Substitutions in a nanobody against a Leucobacter MmpS family protein

Our starting design was a 124-residue nanobody, modelled with all three CDR loops against the strands and neighbouring loops of an MmpS family membrane protein from Leucobacter.

The target sequence: MKNRTASSLRLSAALGAAALLGVSLTGCSAIAKLQQSTADAWAVTYEVTVEGVDTATLTDVSYLDQEMRTEERTSVDAGTVTASSAGDGTASWKVDSIVVVGDNAKVSATAAEGERATCRILLDGEREIATATSEPGSAVTCEATAPPFDK

The starting nanobody: AVQLQASGGGFVQPGGSLRLSCAASGFTISFKLMGWFRQAPGKEREFVSYIFGVRGITYYADSVKGRFTISRDNSKNTVYLQMNSLRAEDTATYYCAKSRAGMVGTTPDAMDYWGQGTQVTVSS

In silico complex, binder last:
Amino acid sequence: MKNRTASSLRLSAALGAAALLGVSLTGCSAIAKLQQSTADAWAVTYEVTVEGVDTATLTDVSYLDQEMRTEERTSVDAGTVTASSAGDGTASWKVDSIVVVGDNAKVSATAAEGERATCRILLDGEREIATATSEPGSAVTCEATAPPFDK
Amino acid sequence: AVQLQASGGGFVQPGGSLRLSCAASGFTISFKLMGWFRQAPGKEREFVSYIFGVRGITYYADSVKGRFTISRDNSKNTVYLQMNSLRAEDTATYYCAKSRAGMVGTTPDAMDYWGQGTQVTVSS
């Protein structure tokens, strides 16, 4: 091996070893902080529907919300809301939210007397992770833990 | 095949405006998280804005908040970025992207499909 190669390896090894130890320790702390601030989260839609009507009143409506991925979940009291025609013989009410992986997604609503409400929790607007239908005039609740991303 | 085609870039003076478009094919953008990122020469690709959900929840990087507006037209399967009050530091290639399986995030790793990009140059 020629002098240029040997000199490069010796200098690189010495500086690299010291730098790697210092950078590794600092890097581990920075990576942990970065991972906390970028925890995996789902785009979630809560949906409540009533069949056989063009409009419906839902009472005691509430859902778990998390505006930012790192923010604490809050229960939002939406109170009384109107489900509006979806154009297919159902009345629908929807709201979007964010749920961190491993946290609960939850929606509740109470149907008007004589009506049944169905709730759904949808990931990415498509993947249903919870559904339930009330007895007439009764409350319905959907709750599920947000699953991990597999890939 | 999923494709994202960004367009609308160009040359503009500081203080000017541009509107970028991102036409999607191979999937429907409704409810999906769609975003804009940008990359200046020698820099890493950085988050600009996203939009998702039934009502179109939006989020912006601090550097563009109040100047840029993300929007979409589901009937045209197209996302837009209205850029007002442009500055020299907005010069970059702008990319639209689709999030990975509904993942909410502001890093490139949260995205699984990217457009080709469109160049925006702001020069005095």

CDR1 sat by the target's acidic D124 and E126, CDR2 lay along its strand from K94 to I98, and CDR3 paired backbone to backbone with its A41 and A43. Numbering is sequential along each chain and follows no antibody scheme. All structures and binding effects here were computed, not measured.

We begin with F52H/G56E in CDR2. The binder's F52 had packed against target A43 and I98, while G56 only grazed target D96. Judged against the start, the predicted effect on binding was a reduction. No reliable pose emerged. A more polar ring on a hydrophobic patch, or an acid near an aspartate, could each have been responsible.

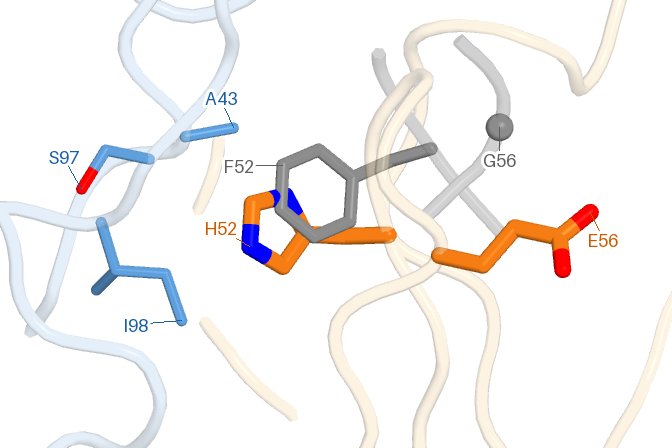
F52H/G56E, with old side chains in gray, new ones in orange, and target A43, S97 and I98 in blue. In every panel, a dashed line is a polar contact in that particular model; the discussion ignores those that don't recur across predictions.

Let's talk about G102E/V104M in CDR3. The backbone of G102 had hydrogen-bonded to target A43 and D124, while V104 bonded to target A41 and rested on A41, A43 and I98. The pair was predicted to hurt binding. The variant could not be placed confidently, and either longer side chain may have crowded the backbone pairing.

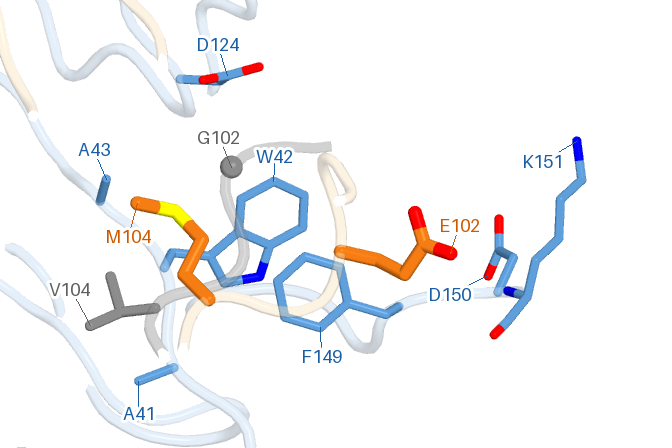
G102E/V104M laid onto the earlier pose, with target residues including A41, W42, A43 and D124.

Round three was K32T/R100N. The binder's K32 had formed salt bridges with target D124 and E126, and R100 brushed target F149. This variant's predicted binding was weaker than the start's. Its pose was uncertain. Losing the salt bridges was a plausible cause, though both substitutions removed a positive charge.

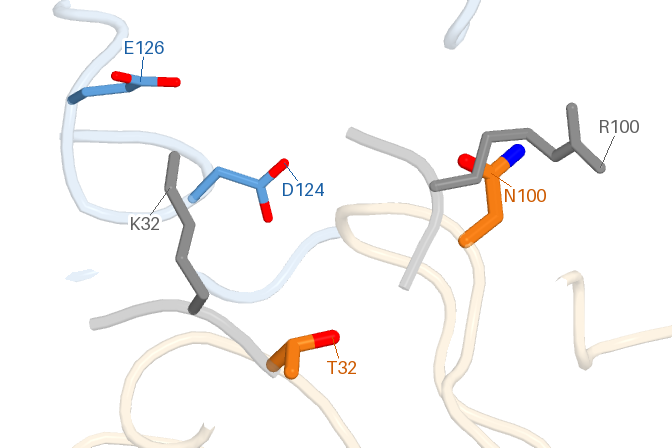
K32T/R100N with target D124 and E126.

Next came Y50H/G102S. Y50 had lightly touched target I98, and G102 made its backbone bonds to target A43 and D124. The model said the pair weakened the interface. It offered no dependable pose. Even serine may have been too large at 102, but its effect could not be separated from that of Y50H.

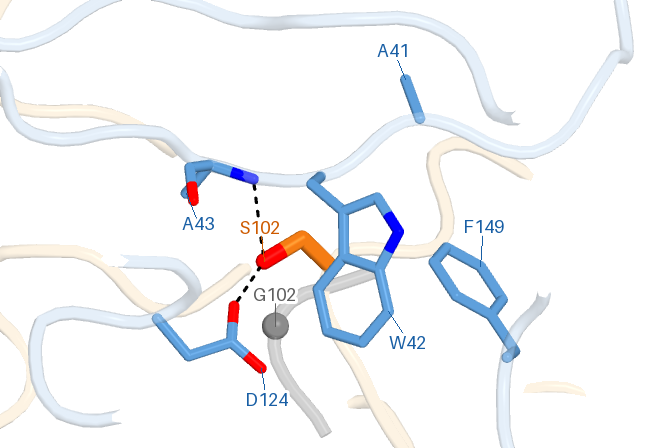
G102S with target A41, W42, A43, D124 and F149.

M103Y changed a CDR3 methionine that lay against target F149. With this substitution, the complex was expected to be about as stable as before. The tyrosine reached target D40 as well as F149, while the binder's V54 lost its packing on target K94. Gain and loss may have cancelled, and the start remained the best design so far.

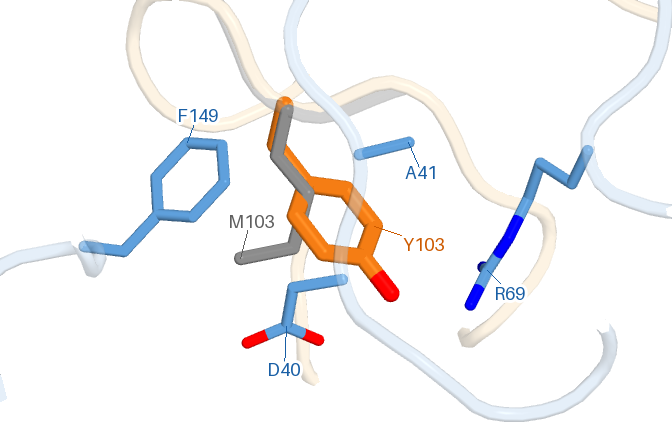
M103Y with target D40, A41, R69 and F149.

K32R exchanged the lysine bridging target D124 and E126 for another positive residue. The computed effect was a reduction in binding, with no convincing pose. Charge alone was apparently not enough, and lysine's length and compact tip may have fitted the two acids better.

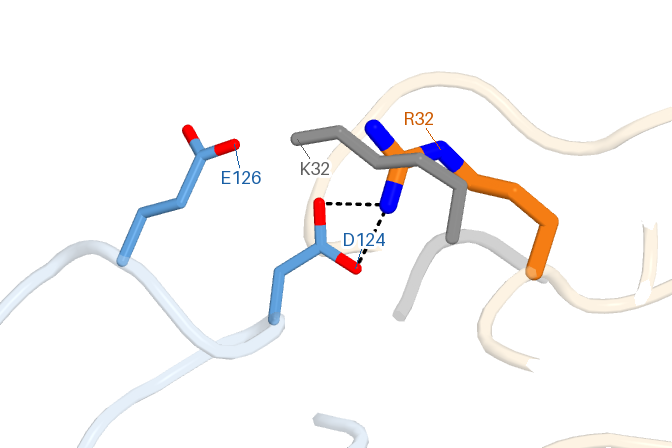
K32R with target D124 and E126.

Now consider K32N/I57H, which replaced that same lysine and a CDR2 isoleucine resting on target D96. It hurt predicted binding, and the pose was unresolved. Asparagine cannot form salt bridges, which probably mattered, although histidine may also have disturbed the packing.

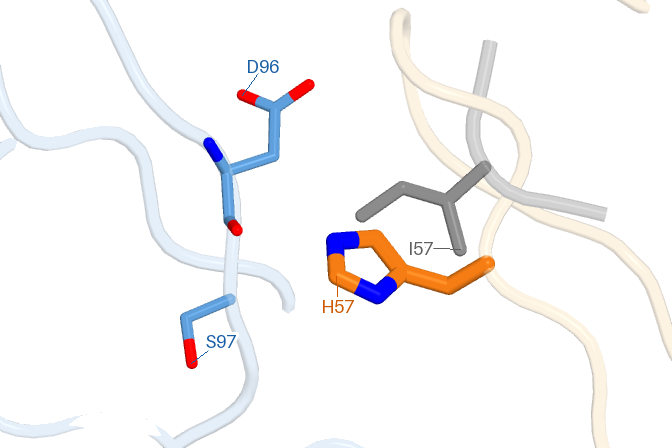
I57H with target D96 and S97.

Round eight, G53D, altered a CDR2 glycine that skimmed target D96. This variant's modelled binding was weaker than the start's. No trustworthy placement was found. The new side chain may have lacked room against the target strand, with repulsion from D96 perhaps adding to the cost.

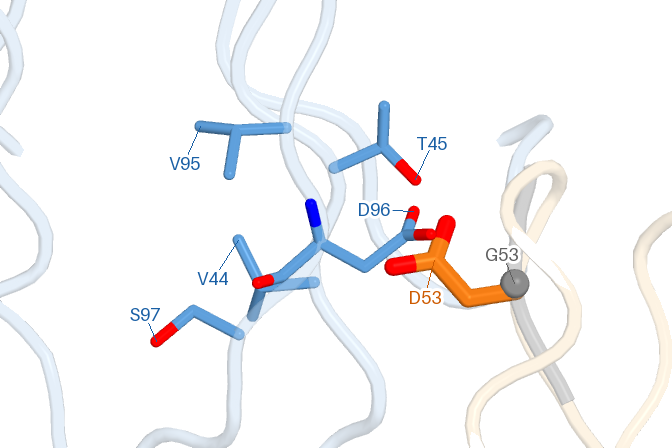
G53D laid onto the earlier pose, with target V44, T45, V95, D96 and S97.

K32V/G105E changed the salt-bridging lysine and a CDR3 glycine with no consistent target contact. According to the model, it weakened the interface, leaving the pose in doubt. Valine offers the target's acids no partner, and the added glutamate may have been unwelcome near an acidic surface.

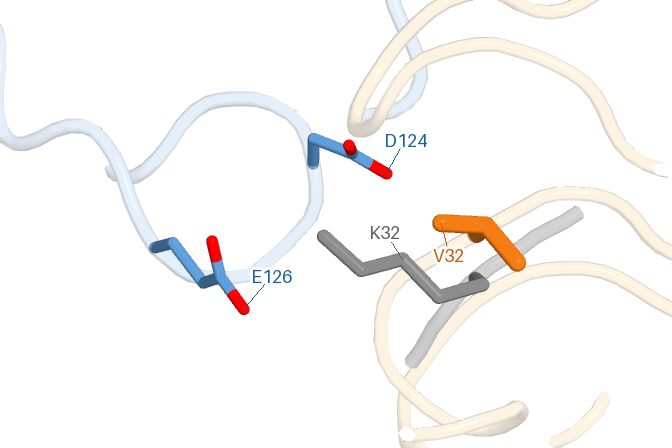
K32V laid onto the earlier pose, with target D124 and E126.

K32Y put an aromatic ring where lysine had met target D124 and E126. Once the binder acquired it, the complex was predicted to be less stable. No firm pose resulted, and a bulky neutral ring presumably could not stand in for the charged amine.

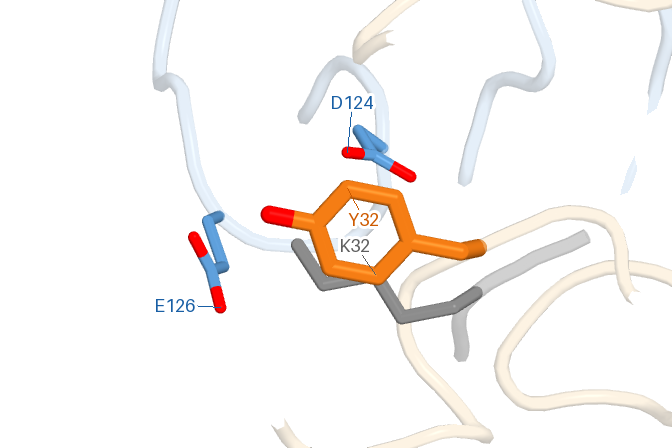
K32Y laid onto the earlier pose, with target D124 and E126.

G53H returned to the glycine just touching target D96. Its predicted effect was a reduction in binding, without a reliable pose. Since histidine and aspartate differ in charge yet fared alike, limited space or a backbone shape suited to glycine seemed the likelier explanation.

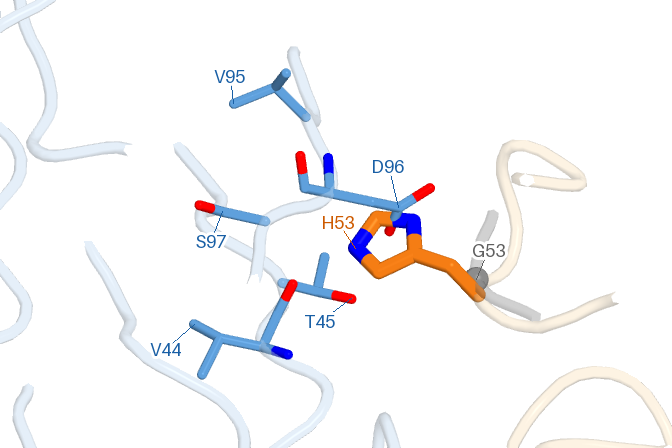
G53H laid onto the earlier pose, with target V44, T45, V95, D96 and S97.

Let's turn to G53T/V54A. Beside that same glycine, V54 had packed on target K94 and D96 and hydrogen-bonded to D96 through its backbone. The pair was computed to hurt binding, and its placement was unclear. Threonine may have crowded position 53, and alanine would offer less packing surface. The start was still the best design so far.

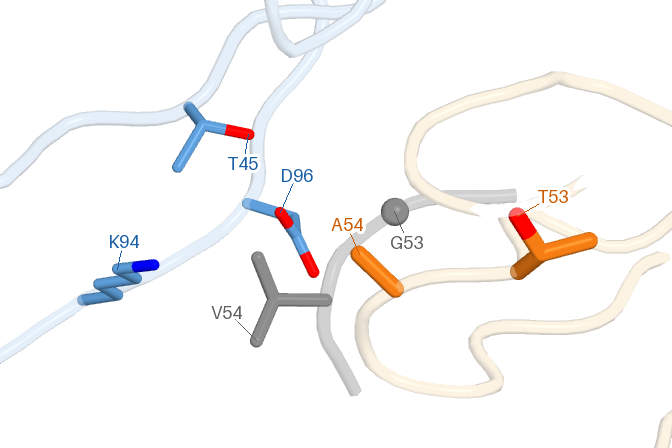
G53T/V54A laid onto the earlier pose, with target T45, K94 and D96.

Round thirteen was R55N/G56Y. R55 had made a backbone hydrogen bond to target D96, which G56 grazed. This variant's predicted binding was far stronger than the start's, and both substitutions were carried forward. The pose shifted. N55 kept the backbone bond, added a hydrogen bond to the backbone of target D96 and packed on target V95, while the binder's M103 gained contact with target D40. Y56 had no steady partner. A short amide may suit the edge of this strand, but neither substitution was tested alone.

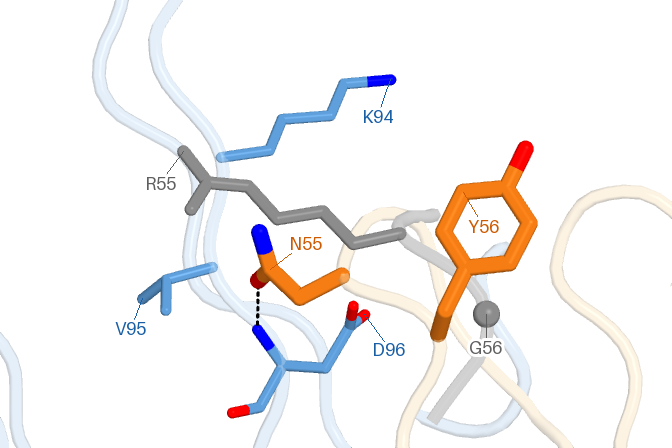
R55N/G56Y with target K94, V95 and D96.

On that new background, Y50Q replaced a tyrosine in light contact with target M68 and I98. The model said it greatly weakened the interface, and gave no confident placement. Such faint contacts hardly explain so large a loss. Perhaps the ring supported the binder's own loops.

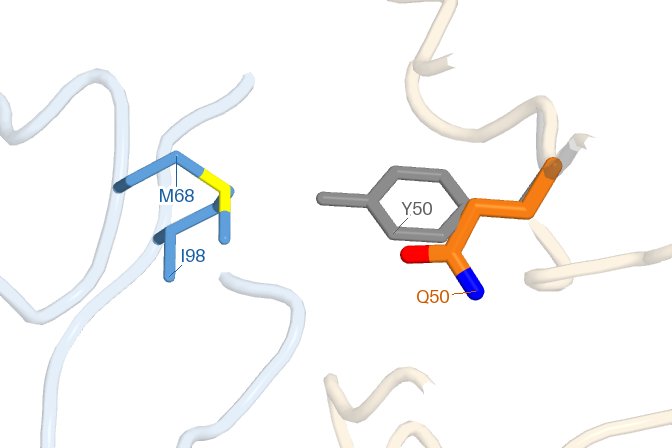
Y50Q laid onto the earlier pose, with target M68 and I98.

M103Y came up again, with the methionine now against both target D40 and F149. With it, the complex was expected to be about as stable as the best design so far, and methionine stayed. Tyrosine kept both contacts and added a hydrogen bond to D40 as the pose moved. That bond may have done little more than replace bonds to water.

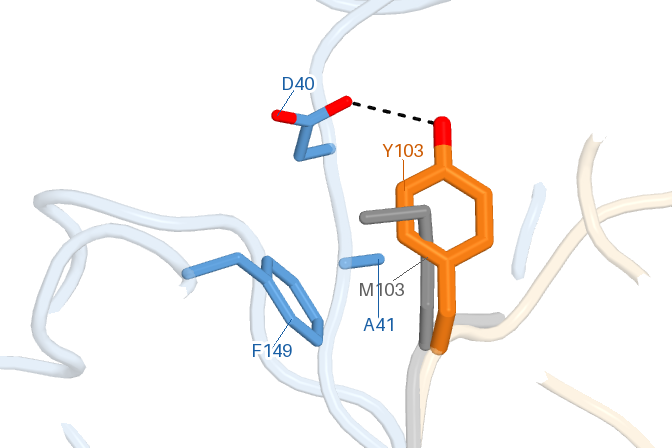
M103Y with target D40, A41 and F149.

R100S/M103V changed the same methionine and an arginine that brushed target F149 and D150. Against the best design so far, the predicted effect was a large reduction in binding. The pose was uncertain. Valine may have been too short to reach target F149, or the arginine's charge may have been missed.

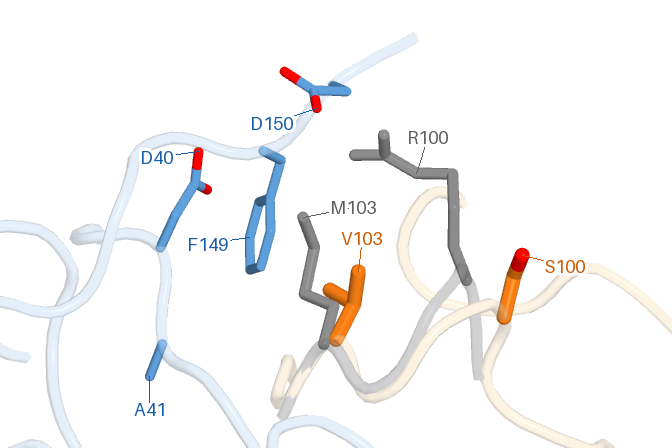
R100S/M103V with target D40, A41, F149 and D150.

Let's look at F31T in CDR1, where phenylalanine by now made only glancing contact with target K94 and G125. It helped predicted binding greatly and joined R55N/G56Y in the best design so far. Threonine just grazed target G125, the pose shifted, and the binder's K32 stopped packing on target D124. These contacts do not explain the gain. Removing a bulky ring may have let the nanobody settle more comfortably.

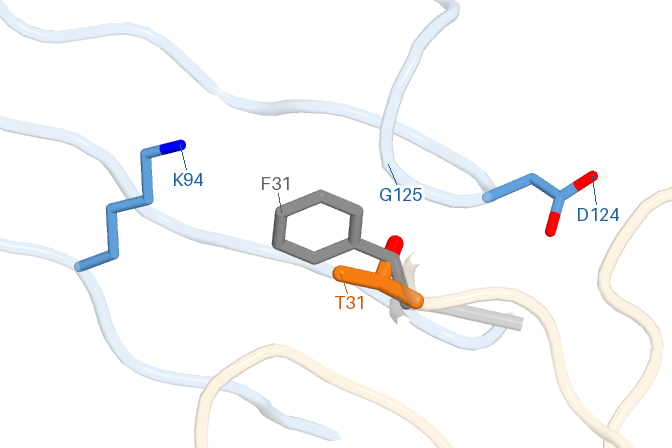
F31T with target K94, D124 and G125.

Round eighteen was Y56N/G105A. The binder's Y56 had come to touch target D96 faintly, as G105 did target R69. This variant's predicted binding was far weaker than that of the best design so far. Neither new residue held a steady target contact, leaving the loss unexplained, though either could have altered the shape of its loop.

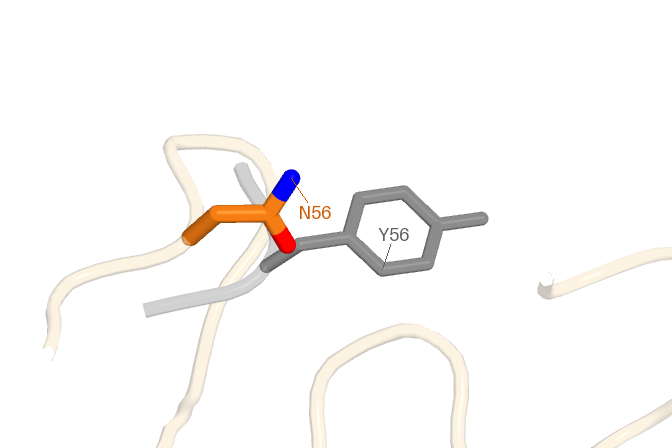
Y56N, with no target residue close enough to be drawn.

The best design overall was F31T/R55N/G56Y. It was predicted to bind far better than the start, and its interface was modelled with confidence.

Its sequence: AVQLQASGGGFVQPGGSLRLSCAASGFTISTKLMGWFRQAPGKEREFVSYIFGVNYITYYADSVKGRFTISRDNSKNTVYLQMNSLRAEDTATYYCAKSRAGMVGTTPDAMDYWGQGTQVTVSS

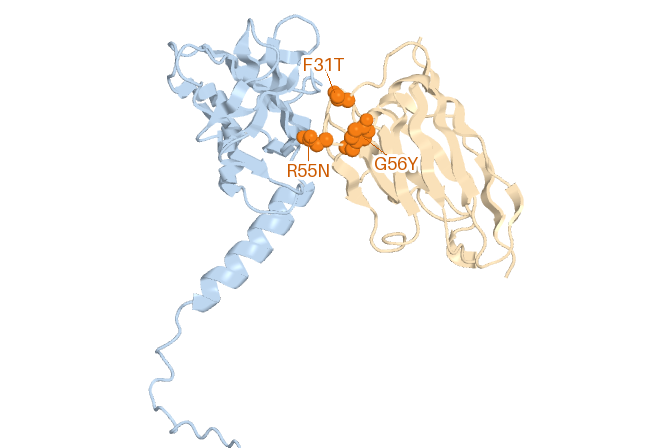
The whole final complex, with the target in pale blue, the binder in pale orange and the side chains of F31T/R55N/G56Y as orange spheres.

So what did this target want from a binder? In CDR1, the predictions favored lysine at 32, bridging target D124 and E126, and threonine over phenylalanine at 31. In CDR2, they favored an aromatic F52 on target A43 and I98, glycine at 53, and the pair N55 and Y56, with the asparagine hydrogen-bonding to the target backbone at D96. The binder's aliphatic V54 and I57 packed on target K94 and D96 respectively, and its Y59 on target M68. In CDR3, the favored design paired G102 and V104 with the backbone of target A43 and A41, while either methionine or tyrosine at 103 covered target D40 and F149.

The predictions argued against replacing the binder's K32, even with arginine, adding a side chain at 53, or giving up the tyrosine at 50. Changes at binder positions 52, 54, 57, 100, 102, 104 and 105 were also disfavored, but only in pairs, so that evidence was less direct.